# Side-chain changes in a minibinder against an ERCC4 domain protein

The target was an ERCC4 domain-containing protein from Heliobacteriaceae, or possibly one domain of it. Its binding site combined helices and loops bearing hydrophobic, polar and charged side chains.

Target sequence: MYRGKNPNRVHVEQSTHDRCVQAVAENLAADGYHVLADHIHWEPGAPHEISHCVPDILAKKGDQTTVFEVETCSTISDIHTREQLAAFSLTYPTVLVIPQDCLSRFLEGGPVEHARNYLKGWGLHRVTLATFDPRSQKLQIHR

Starting binder, 65 residues: QLSDQMVEEYSAFFREALKNPDQKAKLQAFLARKPGLSDDEMVQELIEGIRENPDTFYYFKKLLQ

The two are predicted to dock like this:
Amino acid sequence: MYRGKNPNRVHVEQSTHDRCVQAVAENLAADGYHVLADHIHWEPGAPHEISHCVPDILAKKGDQTTVFEVETCSTISDIHTREQLAAFSLTYPTVLVIPQDCLSRFLEGGPVEHARNYLKGWGLHRVTLATFDPRSQKLQIHR
Amino acid sequence: QLSDQMVEEYSAFFREALKNPDQKAKLQAFLARKPGLSDDEMVQELIEGIRENPDTFYYFKKLLQ
């Protein structure tokens, strides 16, 4: 059973996904968060289940707990993605992390507008969107 | 970065997809911001998007299933 894994993600995209999880976890730890991460053999361990789903990253700073879920180009719109984000956002502030430059050539507003449209259609208005650039290793929050 | 071999393989994939009327319609709808493209021009646009982010290919592969 692939708890926390998207069953529709091809093997090549799984490597992309895991590199993003690694980088986000490292950035959060460097910012003073206590970080749990799945998929990457993270030393402090993986997050616990939240409503039968395991998030990619759970990060704590003070009394704040935030969940980060990483998607790849082909998985942003999946039913599995909707189910995970719905489950996590019931309990914690939830951030959807997506590739910065996926589909940008084809879609006005690029991957950000693409993901916003799905979140809106799913009624997940409180899920925060972030983009990740693997070249710069930077995460950008889009409020 | 996309190798020449990968470009050839992805181009062949899209050329085959364009022979299928249902798949062609999906790609035409996706490329609607640039109307009037020939089949060869559509393939070129899709390849350029994949050069920008190679994982974009898997989005299209899934779209065409």

All structures and outcomes here were computed, and none was measured in the laboratory. Each variant was made from the best design so far, called the parent, and compared with it.

## Leu31→Met and Ala32→Lys

In a binder loop, Leu31 rested against target Phe106, while Ala32 had no consistent partner. Changing them to methionine and lysine was predicted to strengthen binding, and both changes were kept.

Met31 still touched target Phe106, Lys32 made no lasting contact, and target Leu103 traded binder Phe30 for Phe60. Flexible methionine may have eased packing, but neither change was tested alone.

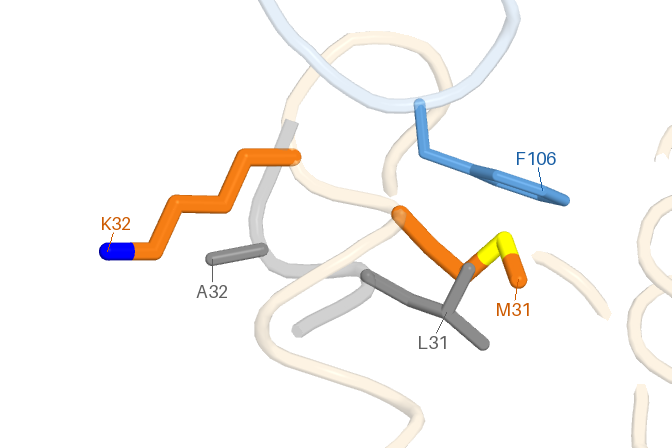
Leu31→Met and Ala32→Lys near target Phe106, with old side chains gray, new ones orange and target residues blue. Each close-up shows one of several predicted models, with close polar atoms joined by dashes; the text goes by what most predictions agree on, which may be fewer bonds.

## Asn53→Asp

Binder loop residue Asn53 hydrogen-bonded to target Asp101. The aspartate variant was superior by the score and became the parent.

Asp53 lay against target Asp101 and Cys102 without that hydrogen bond. The contacts did not explain the gain, as neighboring carboxylates usually repel.

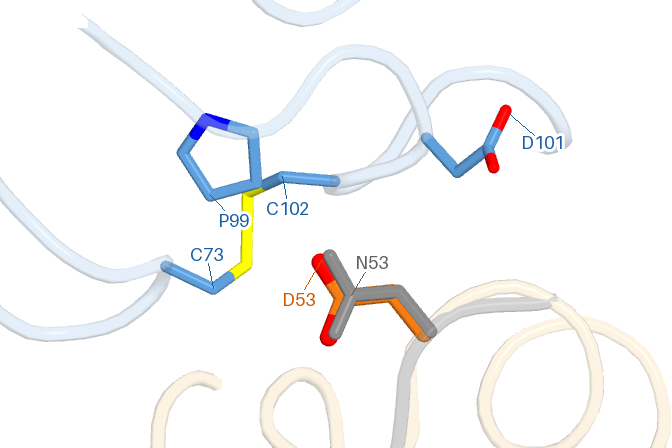
Asn53→Asp with target Cys73, Pro99, Asp101 and Cys102.

## Phe30→Ala

Phe30, in the binder's second helix, contacted target Phe106 and Leu107. Trimming it to alanine was computed to be favorable, and the change was carried forward.

Ala30 only grazed those residues, but the backbones of binder Lys32 and Arg33 now hydrogen-bonded to the backbone of target Phe106. Removing the ring probably let the loop settle against the target.

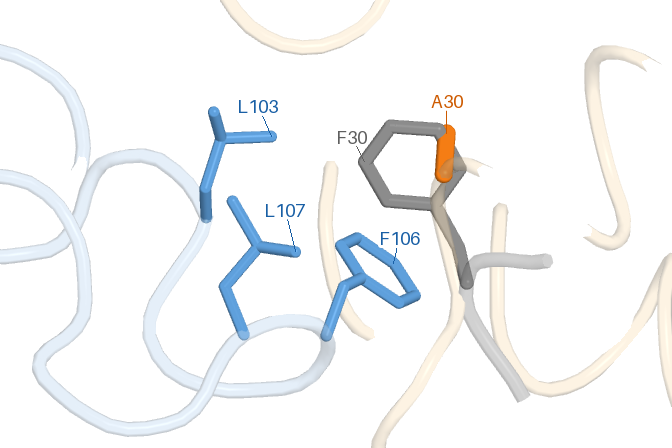
Phe30→Ala with target Leu103, Phe106 and Leu107.

## Asp53→Tyr

The parent's Asp53 touched target Asp101. With tyrosine there, the binder was predicted to bind more weakly, so aspartate stayed.

Tyr53 also reached target Pro99 and Cys102, while binder Glu52 lost its packing against target Arg105. The bulky ring may have disturbed its neighbor.

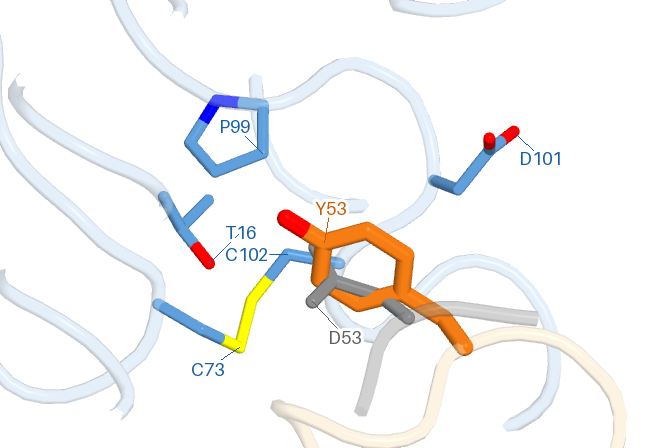
Asp53→Tyr with target Pro99, Asp101 and Cys102.

## Thr56→Trp

Thr56, in the binder's fourth helix, lightly brushed target Cys73 and Phe106. The tryptophan variant was far inferior by the score and was dropped.

Trp56 contacted the target from Leu103 through Leu107, but the binder shifted and its loop lost both backbone hydrogen bonds to target Phe106. The indole apparently needed more room than the parent's arrangement allowed.

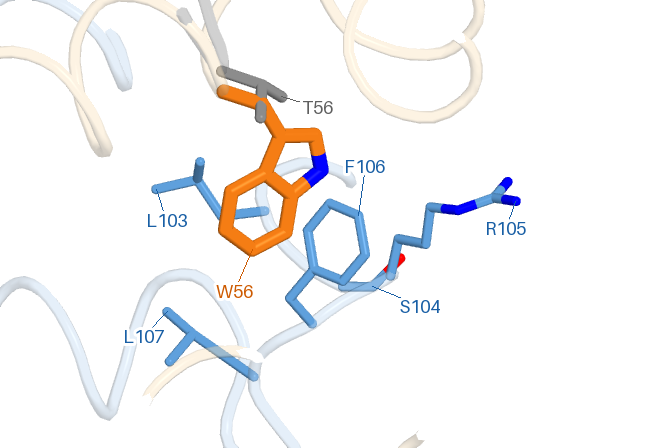
Thr56→Trp with target Leu103 through Leu107, the parent overlaid on the new pose.

## Arg33→Leu and Tyr58→Lys

Binder Arg33 hydrogen-bonded to the target backbone at Ser104 and Phe106, lay along target Phe106 through Glu108, and formed a salt bridge with that glutamate. Binder Tyr58 covered target Val10, Val12 and Glu13. Substituting leucine and lysine, respectively, was predicted to weaken binding greatly, and neither was kept.

The variant could not be placed reliably on the target. Losing arginine's polar contacts, tyrosine's broad surface or both could have been responsible.

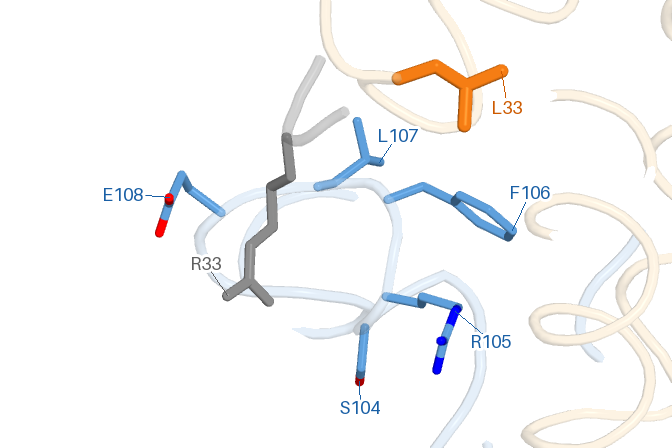
Arg33→Leu with target Ser104 through Glu108, the variant overlaid on the parent's pose.

## Arg33→Gly and Tyr58→Leu

The same binder residues, facing target Glu108 and Val10 among others, became glycine and leucine. This variant underperformed in silico and was set aside.

Gly33 kept only the backbone bond to target Phe106, and Leu58 reached target Glu13 but neither valine. Both smaller residues covered less surface, a plausible cost, though this pairing could not separate their effects.

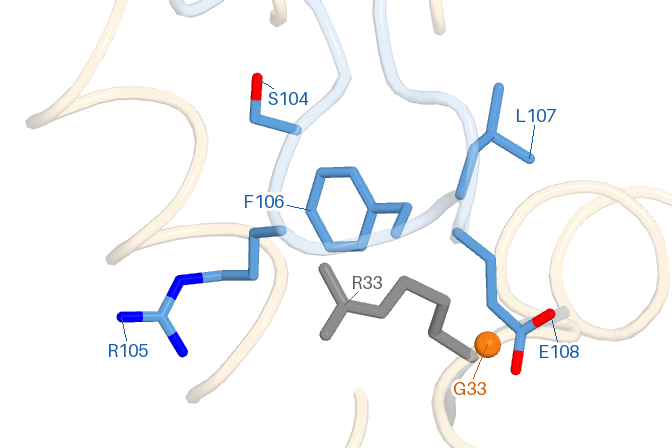
Arg33→Gly, from the double variant, with target Ser104 through Glu108.

## Glu52→His

Glu52, in the binder's third helix, formed a salt bridge with target Arg105. Histidine was computed to be highly unfavorable, and the parent stood.

His52 still touched target Arg105, but the salt bridge vanished, as did binder Glu48's contact with that arginine. A mostly neutral imidazole probably could not stand in for a negative charge.

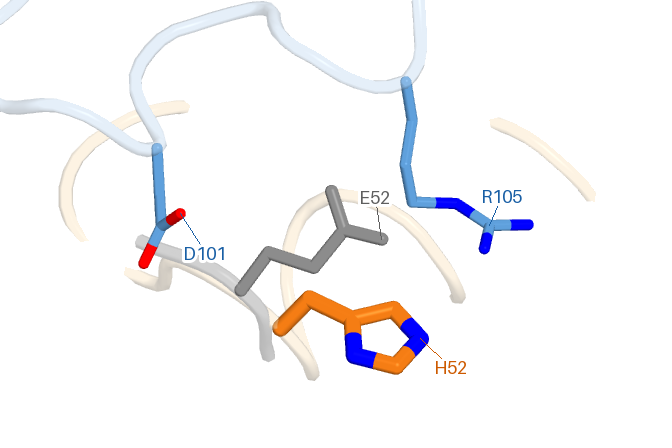
Glu52→His with target Asp101 and Arg105.

## Lys34→Leu

Binder loop residue Lys34 held its positive charge near target Arg105. The leucine variant was predicted to bind more tightly and became the parent.

Leu34 nestled against target Phe106. The change likely helped both by removing charge repulsion and by adding a hydrophobic contact.

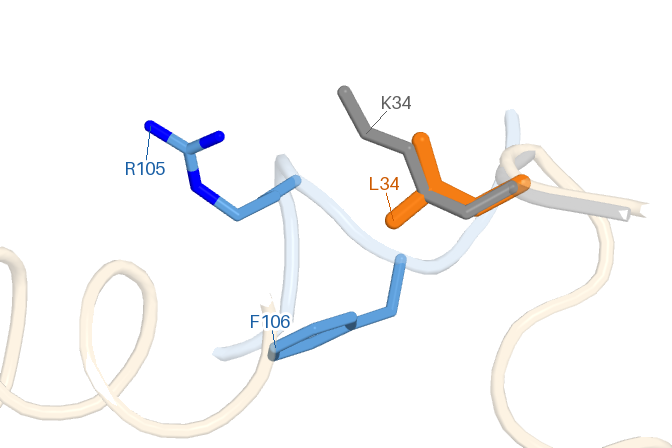
Lys34→Leu with target Arg105 and Phe106.

## Met31→Phe

Binder Met31 leaned on target Phe106. A variant with phenylalanine there underperformed by a wide margin in silico, so methionine remained.

Phe31 kept that contact, but binder Leu34 lost touch with target Phe106, and binder Arg33 lost its salt bridge to target Glu108. A rigid ring may have crowded a loop that accommodated leucine or methionine.

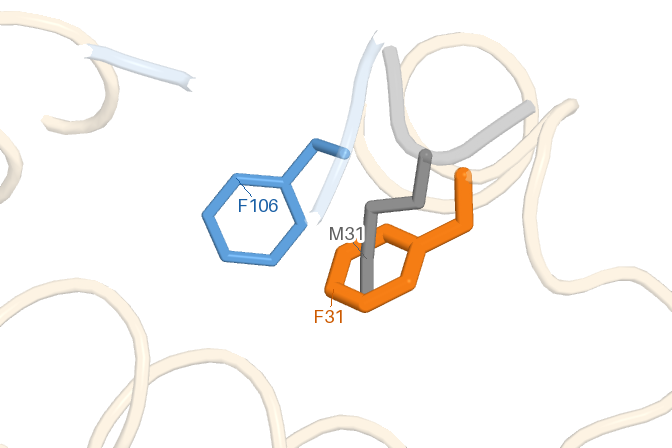
Met31→Phe with target Phe106.

## Arg33→Met and Glu45→Asp

Binder Arg33 and Glu45 formed salt bridges with target Glu108 and Arg105, respectively. The variant carrying methionine and aspartate was much inferior by the score and was discarded.

No dependable binding arrangement emerged. Methionine lacks arginine's charge and aspartate has less reach than glutamate, so either bridge, or both, may have failed.

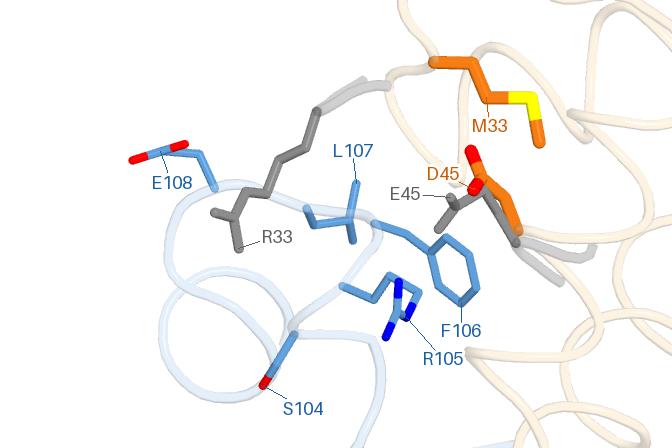
Arg33→Met and Glu45→Asp with target Ser104 through Glu108, the variant overlaid on the parent's pose.

## Gly49→Tyr

Gly49, in the binder's third helix, made only glancing contact with target Arg105 and Phe106. Tyrosine was predicted to weaken binding sharply and was not adopted.

The binder's position became uncertain. The helix probably passed too close to the target to fit a large side chain here.

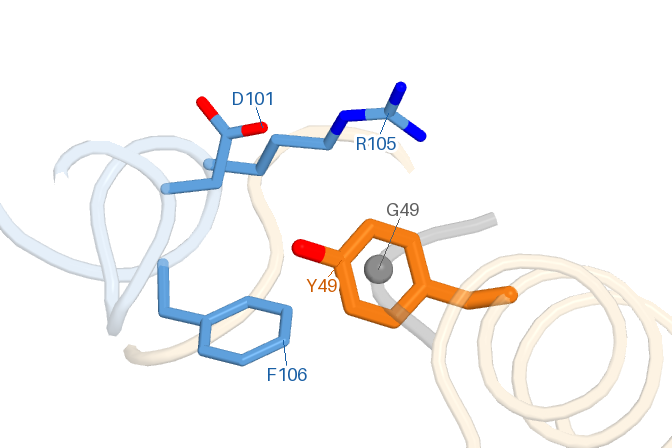
Gly49→Tyr with target Asp101, Arg105 and Phe106.

## Lys62→Phe

Lys62, in the binder's fourth helix, hydrogen-bonded to the backbone of target Ser74 and paired with target Asp78. Phenylalanine was computed to be strongly unfavorable, so lysine stayed.

Phe62 touched target Val10 and Ser74 but made neither polar interaction. The new packing seemingly could not repay that loss.

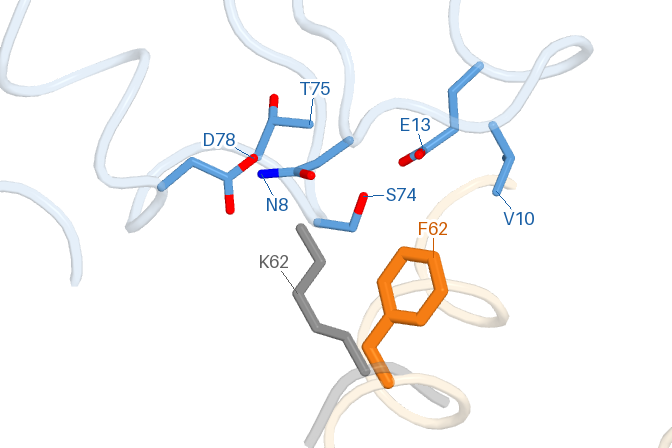
Lys62→Phe with target Val10, Ser74 and Asp78.

## Tyr59→Leu

On the same binder helix, Tyr59 sat against target Cys73, Ser74, Leu103 and His114. The leucine variant was predicted to bind more weakly and was not kept.

Leu59 touched the same residues, while binder Asp55 moved its hydrogen bonding from target Thr16 to target Thr72 through Ser74. Leucine may have filled the space less well, letting nearby contacts rearrange.

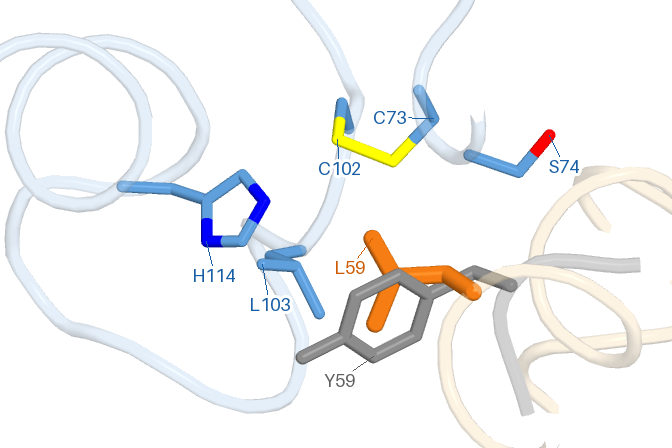
Tyr59→Leu with target Cys73, Ser74, Leu103 and His114.

## Asp55→Arg

Asp55, also in the binder's fourth helix, hydrogen-bonded to target Thr16 and lay near the like-charged target Glu13. Reversing its charge with arginine gave a variant far inferior by the score, leaving the parent unchanged.

The modelled complex was too uncertain to reveal new contacts. Arginine's bulk or the loss of the hydrogen bond may have outweighed any attraction to the glutamate.

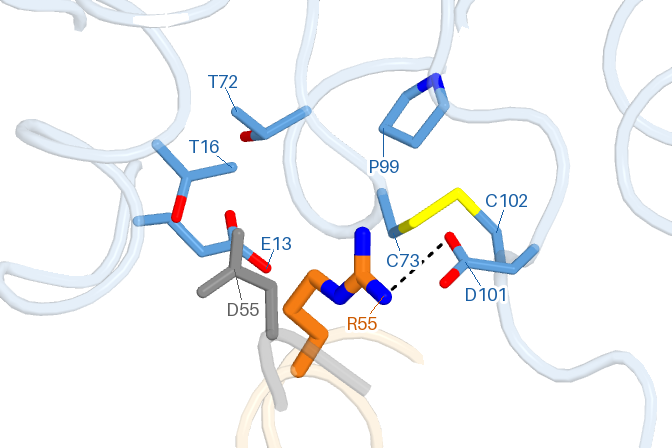
Asp55→Arg with target Glu13, Thr16, Thr72 and Cys73.

## Arg33→Gly

Binder Arg33, which engaged target Ser104 and Phe106 through Glu108, was now changed to glycine alone. The variant underperformed in silico, and arginine was retained.

Of that residue's contacts, only the backbone bond to target Phe106 survived, suggesting that the side chain's interactions mattered. This change could thus account for the earlier setback with Tyr58→Leu, whose own effect remained unknown.

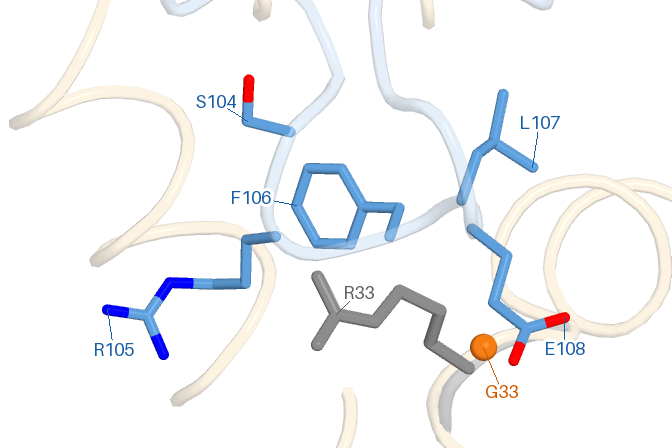
Arg33→Gly alone with target Ser104 through Glu108.

## The final design and what the target favors

The best design combined Phe30→Ala, Leu31→Met, Ala32→Lys, Lys34→Leu and Asn53→Asp. It was far superior to the start by the score, and its interface was predicted with confidence.

Final sequence: QLSDQMVEEYSAFFREALKNPDQKAKLQAAMKRLPGLSDDEMVQELIEGIREDPDTFYYFKKLLQ

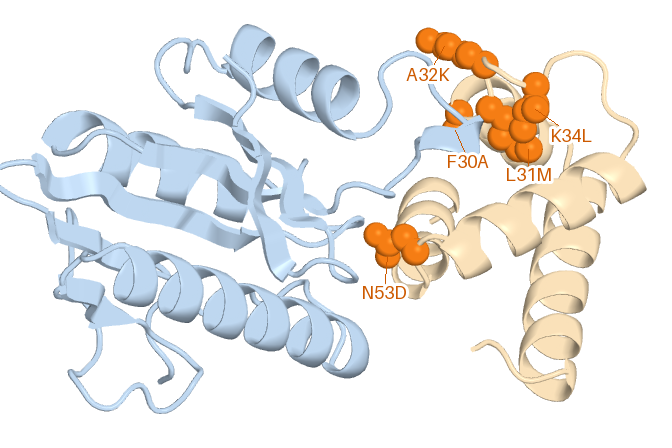
The final complex, with the target pale blue, the binder pale orange and the changed side chains as orange spheres.

The predictions favored surrounding target Phe106 with hydrophobic binder residues, here Met31, Leu34, Leu46 and Phe60. A small residue at binder position 30 appeared to let positions 32 and 33 bond to the target backbone.

Around that center, they favored complementary charges: binder Arg33 for target Glu108, binder Glu52 for target Arg105, and binder Lys62 for target Asp78. Aspartate was preferred at binder positions 53 and 55, and tyrosine at 59. Binder Glu45 added a salt bridge and Tyr58 added packing, though neither was changed alone.

The predictions disfavored removing salt bridges, placing a positive charge at binder position 34, and putting bulky rings at binder positions 30, 31, 49, 53 or 56, even when a ring touched more of the target.